The target was a flavin reductase-like domain-containing protein from a Deltaproteobacteria bacterium.

Target sequence: MSDGKFKKELGQLPYGVSVVTVGFGSTSNGLAVSWLSQVSFDPPMLMFAIDKLHYSTELVEDMPSFVVNLLGDDQIELASHFAKRSMADEQKLDAYDTKETEAGQIILSDALAYYACDVVATHEAGSHWIVIGQVTEAAVLRDGAPLTTAHGLRYAK

Starting minibinder sequence: SAREELLEFVREVLEDLADKLEEIRQLGDRDAYRFLRRYYRAARRILRKLEEDDGDGDTEETRREVQKLYRAFMYKYRRAKREAREAQQ

In silico complex, binder last:
């Protein structure tokens, strides 16, 4: 897939790197995401963008919730694992320890922090879906410096 | 069969979710309704997949998934019902 116009210029934007986890049990999955931001203080809301090549329209439209797992700079390999679009199936989570929110949503145990969200809205934006969620549970799990796109992670397909 | 038992279970869950979603709609809590409807639609997607697939997929894992989704729905449903009752007091 072509990155389109202004690849060099847009590549200057800094982002943190997170893994967004969705689903329950065998339908659960994780995806590395850098296009993520807070979009509301009251109620607290986050958004992220997900490539249409990674998720079908039905999966996005029916997504009830997600968890943002903030990664530390010691987790580049984990981020690369979840960035791979060609991974076989939803079993990407088997490689890493998980736990659950009070509502049963999946958290990566070694994340720096997590933010569990209920989906409020989804919107189409060119090559991506925008998913907006209200934060319902959050915690800082450990100290560390956050992983960012400056650590050599690149956008891929 | 295990598949038929799973189908029966998922259909029962969906009936209960639909009833409870209607209760929330009648309470007028638009935010709770919106959140809970997404859980209902996720469960309906699982049922559609089960009805279309006559293979021997992992029925115990699918049952766990539906159970977790049901628990998450019920957690939020009970909170919404409590908040509505307190607002009426």
């Amino acid at each position: 897939m072509s990155d389109g116009k202004f690849k060099k210029e847009l590549g200057q934007l800094p982002y943190g790197v997170s893994v967004v986890t969705v689903g329950f049990g065998s339908t659960s999955n994780g995806l590395a995401v850098s296009w993520l931001s807070q979009v509301s203080f009251d109620p607290p809301m986050l958004m992220f963008a997900i490539d249409k090549l990674h998720y079908s329209t039905e999966l996005v439209e029916d997504m009830p919730s997600f968890v943002v797992n903030l990664l530390g700079d010691d987790q580049i390999e984990l981020a690369s694992h979840f960035a791979k679009r060609s991974m076989a199936d939803e079993q990407k989570l088997d490689a890493y320890d998980t736990k659950e929110t009070e509502a049963g949503q999946i958290i990566l145990s070694d994340a720096l922090a997590y933010y569990a969200c209920d989906v409020v809205a989804t919107h189409e934006a060119g090559s991506h879906w925008i998913v907006i969620g209200q934060v319902t549970e959050a915690a800082v799990l450990r100290d560390g410096a956050p992983l960012t796109t400056a650590h050599g992670l690149r956008y891929a397909k | 069969s295990a598949r038929e038992e799973l189908l029966e279970f998922v259909r029962e869950v969906l009936e209960d979710l639909a009833d409870k979603l209607e209760e929330i709609r009648q309470l007028g809590d638009r935010d709770a309704y919106r959140f809970l409807r997404r859980y209902y639609r996720a469960a309906r997607r699982i049922l559609r997949k089960l009805e279309e697939d006559d293979g021997d997929g992992d029925t115990e894992e699918t049952r766990r998934e539906v159970q977790k989704l049901y628990r998450a729905f019920m957690y939020k449903y009970r909170r919404a019902k409590r908040e509505a009752r307190e607002a009426q007091q």

All structures and effects on binding described here were computed, not measured.

Round 1 mutated binder Lys68 to Asn, which was predicted to impair binding. From the binder's third helix, the lysine had rested against target Phe24 and formed a salt bridge with target Glu100. The variant could not be placed reliably on the target. Asparagine is shorter and uncharged, so it may have given up the bridge without finding a substitute in this setting. The starting design remained the reference.

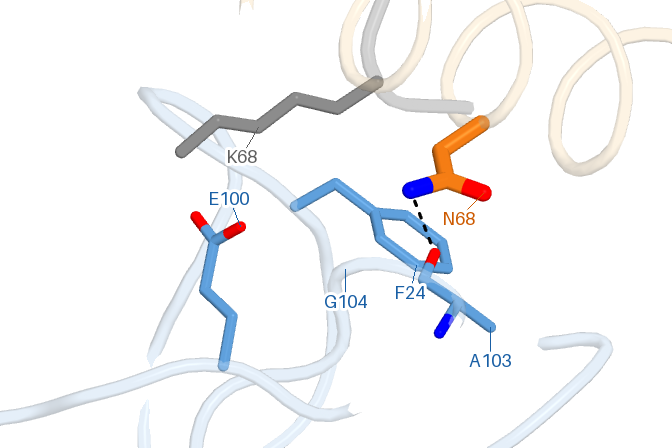
Binder Lys68 to Asn near target Phe24 and Glu100, with the old side chain in gray, the new one in orange and target residues in blue. Here and below, any dashes link polar atoms that lie close in one sampled model; the text follows the consensus of the predictions, so the two can differ.

Round 2 combined Arg45 to Val with Tyr75 to Arg, and was predicted to be strongly deleterious. Arg45, on the second helix, had lain against target Glu58 and Leu59, while Tyr75, on the third, had touched target Glu102 and Ala103 and hydrogen-bonded to the glutamate. No dependable model of the complex emerged. Either the shortened side chain or the lost ring could have been responsible, and neither mutation was kept.

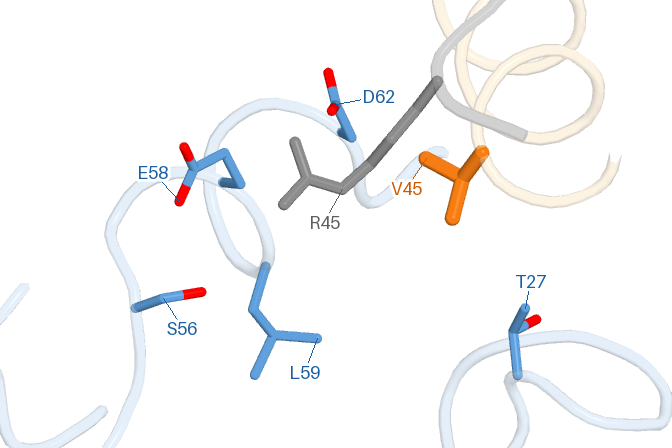
Binder Arg45 to Val, with target Glu58, Leu59 and Asp62.

In round 3, Arg38 to Glu was predicted to impair binding severely, and it was discarded. This second-helix arginine had hydrogen-bonded to the backbone of target Glu61 and Met63 and leaned on target Met63, Pro64 and Val119. The variant's position on the target was uncertain. Glutamate cannot donate hydrogen bonds to backbone carbonyls, and its charge probably suited this acidic stretch poorly.

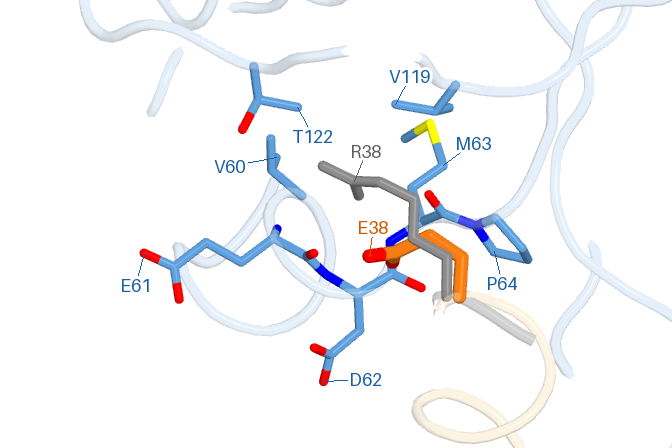
Binder Arg38 to Glu, overlaid on the earlier design's pose, with target Glu61, Met63, Pro64 and Val119.

Round 4 changed Lys76 to Glu, with a strongly deleterious predicted effect. The lysine had reached from the third helix to form a salt bridge with target Asp118. Reversing the charge presumably turned attraction into repulsion, although the model was too uncertain to show this. Lys76 stayed.

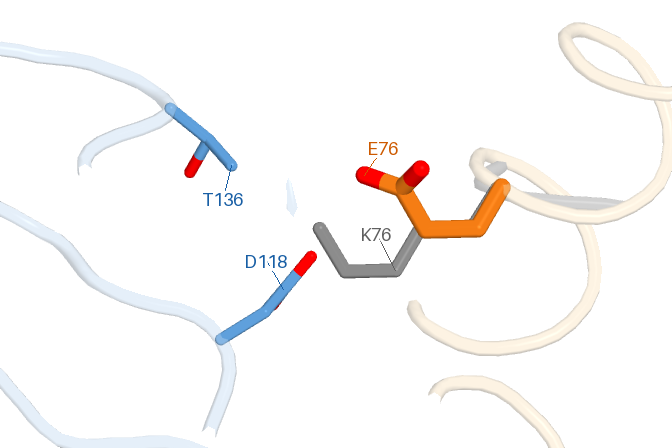
Binder Lys76 to Glu, overlaid on the earlier design's pose, with target Asp118 and Thr136.

Round 5 took binder Glu61 to Tyr and was predicted to be neutral. On the third helix, the glutamate had touched target Ser26 and hydrogen-bonded to its backbone, and tyrosine kept only the touch. Elsewhere, binder Arg45 gained a salt bridge with target Asp62, while binder Leu69 and Ala72 lost contact with target Phe24 and Ala103, respectively. These shifts may have cancelled out, and the reference was unchanged.

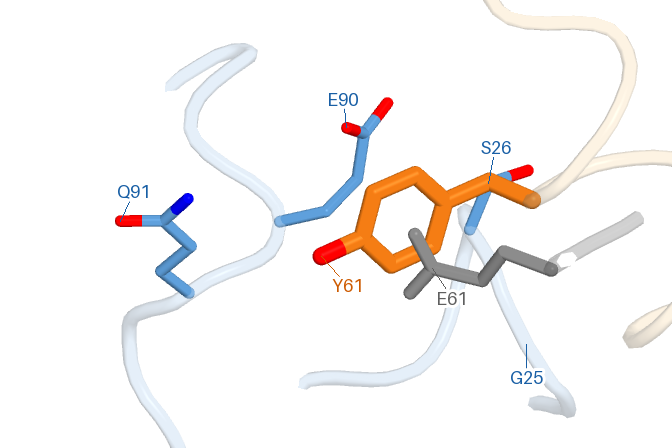
Binder Glu61 to Tyr, with target Gly25, Ser26 and Glu90.

Arg45 to Tyr and Thr62 to His, paired in round 6, were predicted to impair binding. Arg45 had lain along target Glu58 and Leu59, whereas Thr62, on the third helix, had only grazed target Ser26. The variant had no well-defined placement and was dropped. Losing a positive charge beside acidic target residues was a plausible cause, but Arg45 was never replaced alone.

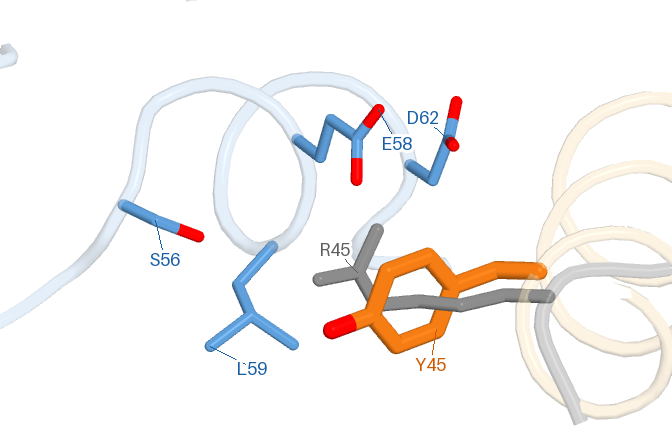
Binder Arg45 to Tyr, with target Glu58, Leu59 and Asp62.

Round 7 mutated binder Arg64 to Glu, which was predicted to improve binding greatly. The arginine, on the third helix, had made no lasting contact with the target. Glutamate settled against target Gly25 and hydrogen-bonded to target Ser26, suggesting that a compact hydrogen-bond acceptor suited this loop. The gain came even though binder Glu61, Leu69 and Ala72 lost their packing against target Ser26, Phe24 and Ala103, respectively. This variant became the reference.

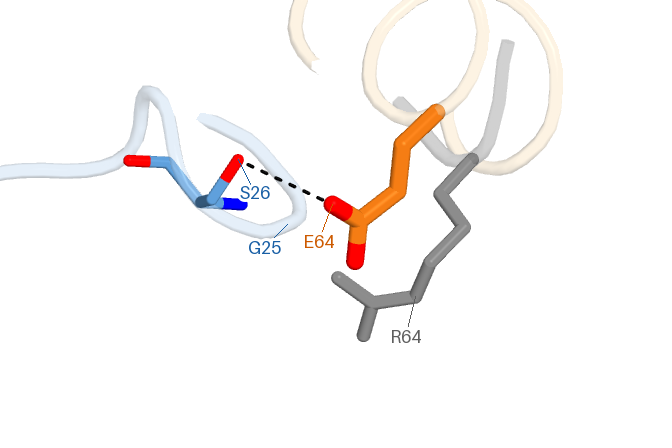
Binder Arg64 to Glu, with target Gly25 and Ser26.

For Ala72 to Phe, in round 8, the prediction was strongly deleterious. The alanine's methyl group had sat against target Phe24, and with phenylalanine the complex could not be modelled with confidence. The third helix probably lay too close to the target here to accommodate a ring. Ala72 was retained.

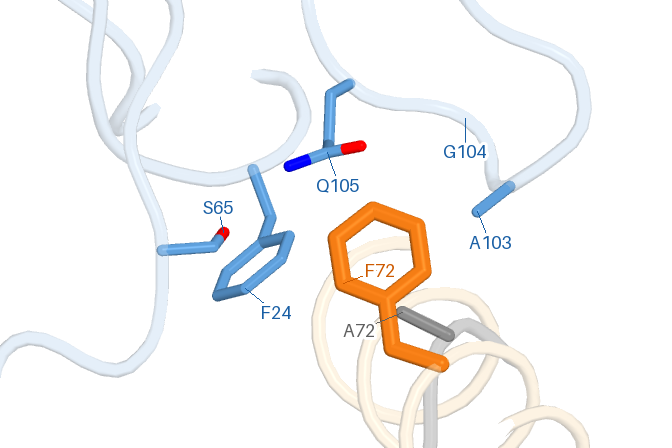
Binder Ala72 to Phe, with target Phe24, Ala103 and Gln105.

Round 9 applied Lys68 to Asn to the reference carrying Glu64, and the mutation was predicted to be beneficial. Lysine had touched target Phe24 and Gly25 and paired with target Glu100. Asparagine gave up the salt bridge but stayed against Phe24, hydrogen-bonding to its backbone and to target Ser26 and Thr27. Binder Leu69 and Ala72 regained their contacts with target Phe24 and Ala103. Meanwhile, binder Ala42 left target Pro64, binder Glu64 left target Gly25, and binder Glu65 lost a hydrogen bond to target Thr27.

The same mutation had been predicted to impair binding in round 1, when the binder still had Arg64. Glu64 may have held the helix against the loop so that the short amide could reach its partners. Asn68 was carried forward.

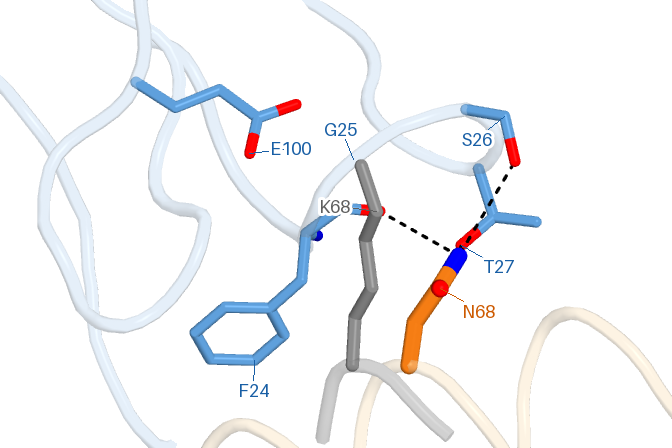
Binder Lys68 to Asn, with target Phe24, Ser26, Thr27 and Glu100.

Round 10 joined binder Glu61 to Gln with Glu64 to Tyr, and was predicted to be deleterious. Residue 61 only brushed target Thr27, both before and after. Glu64 had hydrogen-bonded to target Ser26, whereas tyrosine merely skimmed Ser26 and Thr27. The missing bond was the likelier cause, though the two mutations were not separated. Both were dropped.

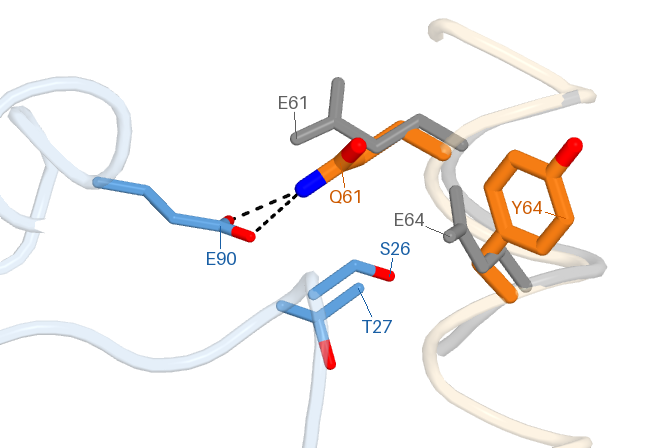
Binder Glu61 to Gln and Glu64 to Tyr, with target Ser26, Thr27 and Glu90.

In round 11, Asp31 to Thr was predicted to leave binding essentially unchanged. Neither side chain at this second-helix position made sustained contact with the target, which fitted the neutral result. The reference kept Asp31.

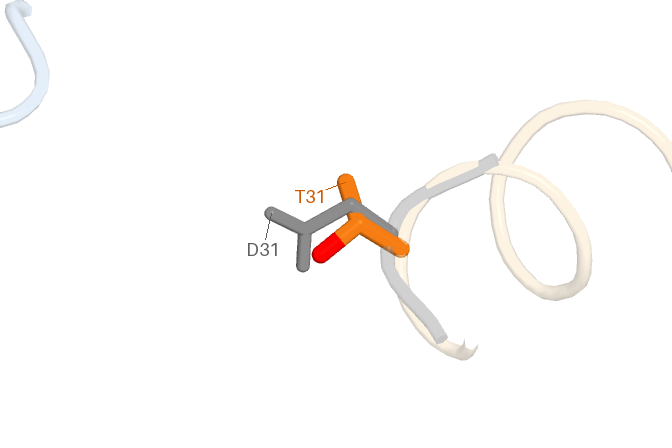
Binder Asp31 to Thr, with no target residue near enough to be drawn.

Round 12 introduced Leu6 to Val and Phe35 to Asn, together predicted to improve binding. Position 6, on the first helix, had no steady target contact in either form. On the second helix, Phe35 had covered target Asp118, Val119, Val120 and Gln134. Asparagine still touched Asp118 and added hydrogen bonds to the backbone of target Pro64 and Val119. An amide may have suited these exposed backbone groups better than a ring did, but an indirect effect of Val6 could not be excluded. Both mutations entered the reference.

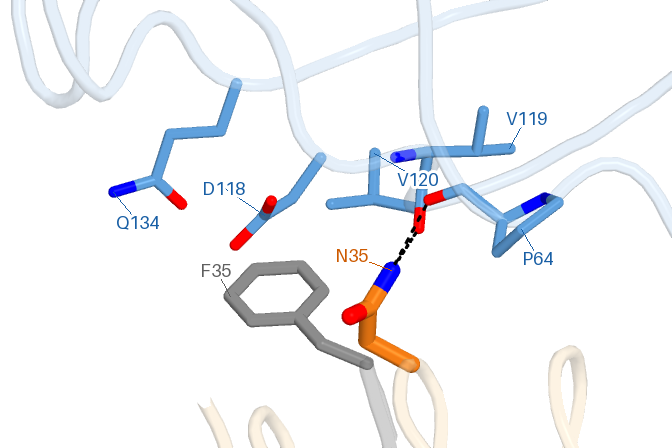
Binder Phe35 to Asn, with target Pro64, Asp118, Val119 and Val120.

Binder Tyr39 to Asn and Glu64 to Tyr, in round 13, were predicted to impair binding sharply. Tyr39, on the second helix, had spanned target Phe24 and Pro64, while Glu64 had bonded to target Ser26 and rested on Thr27. The variant could not be positioned reliably and was rejected. It probably lacked both the aromatic packing and the hydrogen bond, and the share of each was unclear.

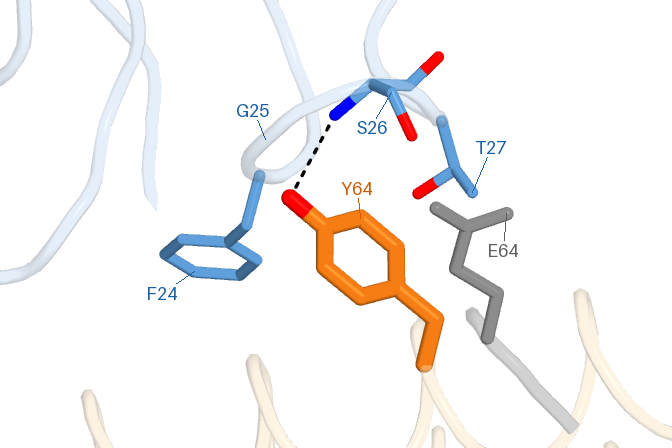
Binder Glu64 to Tyr, with target Phe24, Gly25, Ser26 and Thr27.

Round 14 changed Gly55 to Thr, a mutation predicted to be neutral. This binder loop position did not engage the target with either residue. Binder Arg45 lost its contact with target Leu59 at no evident cost, and the reference stood.

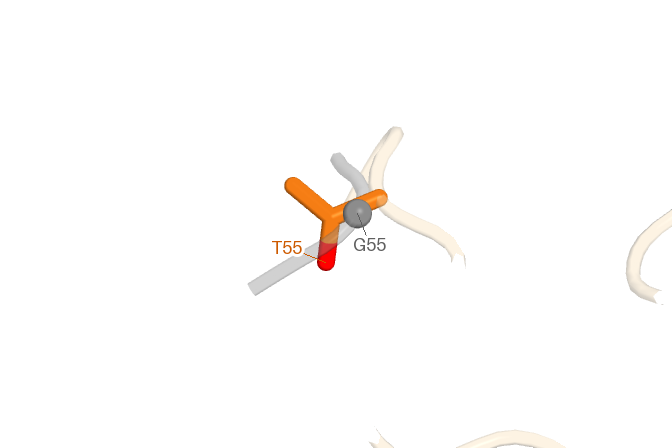
Binder Gly55 to Thr, with no target residue within drawing range.

Round 15 paired Asn68 to Arg with Ala72 to Leu, and was predicted to be strongly deleterious. Arginine touched target Phe24 and Gly25 and restored the salt bridge with Glu100, but lacked asparagine's hydrogen bonds to the loop. Leucine kept alanine's contacts with target Phe24 and Ala103 and also reached Gln105. Binder Glu65 gained a hydrogen bond to target Thr27, and binder Arg45 left target Leu59. The added contacts apparently did not offset the lost bonds, possible crowding at position 72, or both. Neither mutation was adopted.

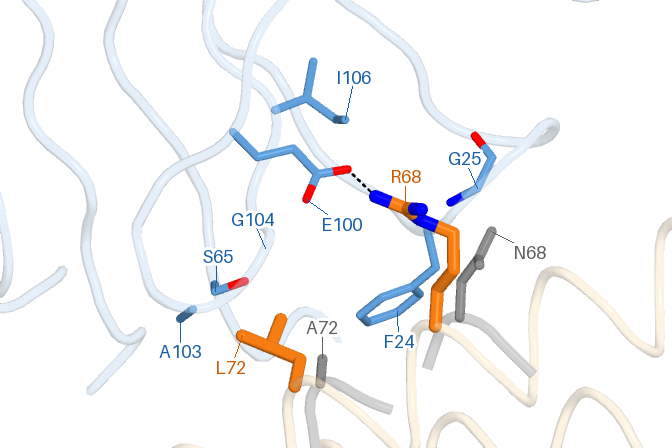
Binder Asn68 to Arg and Ala72 to Leu, with target Phe24, Gly25, Glu100 and Ala103.

The best design was the reference from round 12, carrying Leu6 to Val, Phe35 to Asn, Arg64 to Glu and Lys68 to Asn. It was predicted to bind far better than the starting design, with a confidently modelled interface.

Final sequence: SAREEVLEFVREVLEDLADKLEEIRQLGDRDAYRNLRRYYRAARRILRKLEEDDGDGDTEETREEVQNLYRAFMYKYRRAKREAREAQQ

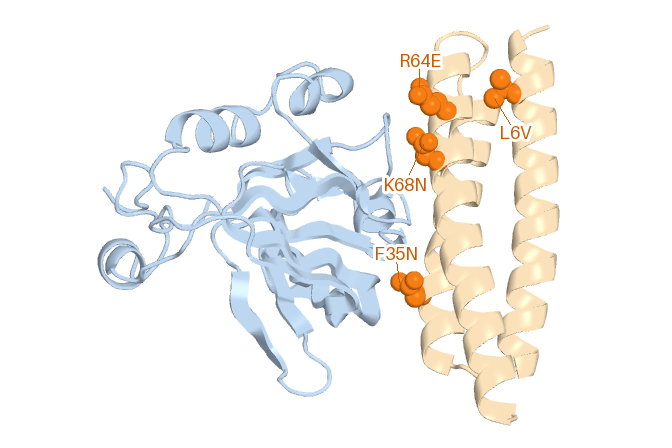
The final complex, with the target in pale blue, the binder in pale orange and side chains that differ from the start as orange spheres.

Overall, the predictions favored compact hydrogen-bonding side chains facing the target loop from Phe24 to Thr27: glutamate at binder position 64 and, alongside it, asparagine at 68. They also favored Asn35 against the backbone of target Pro64 and Val119, though it was tested only with Val6. Positive charge was preferred at binder Arg38, facing the backbone of target Glu61 and Met63, and at Lys76, facing target Asp118. Binder Arg41 and Arg45 paired with target Asp62.

Binder Tyr39, Leu69 and a small Ala72 surrounded target Phe24, and Tyr75 lay on target Glu102 and Ala103. The predictions argued against acidic residues at binder positions 38 and 76 and bulk at 72. Less directly, from paired mutations, they disfavored tyrosine at 64, arginine at 68 and replacing Tyr39, Arg45 or Tyr75.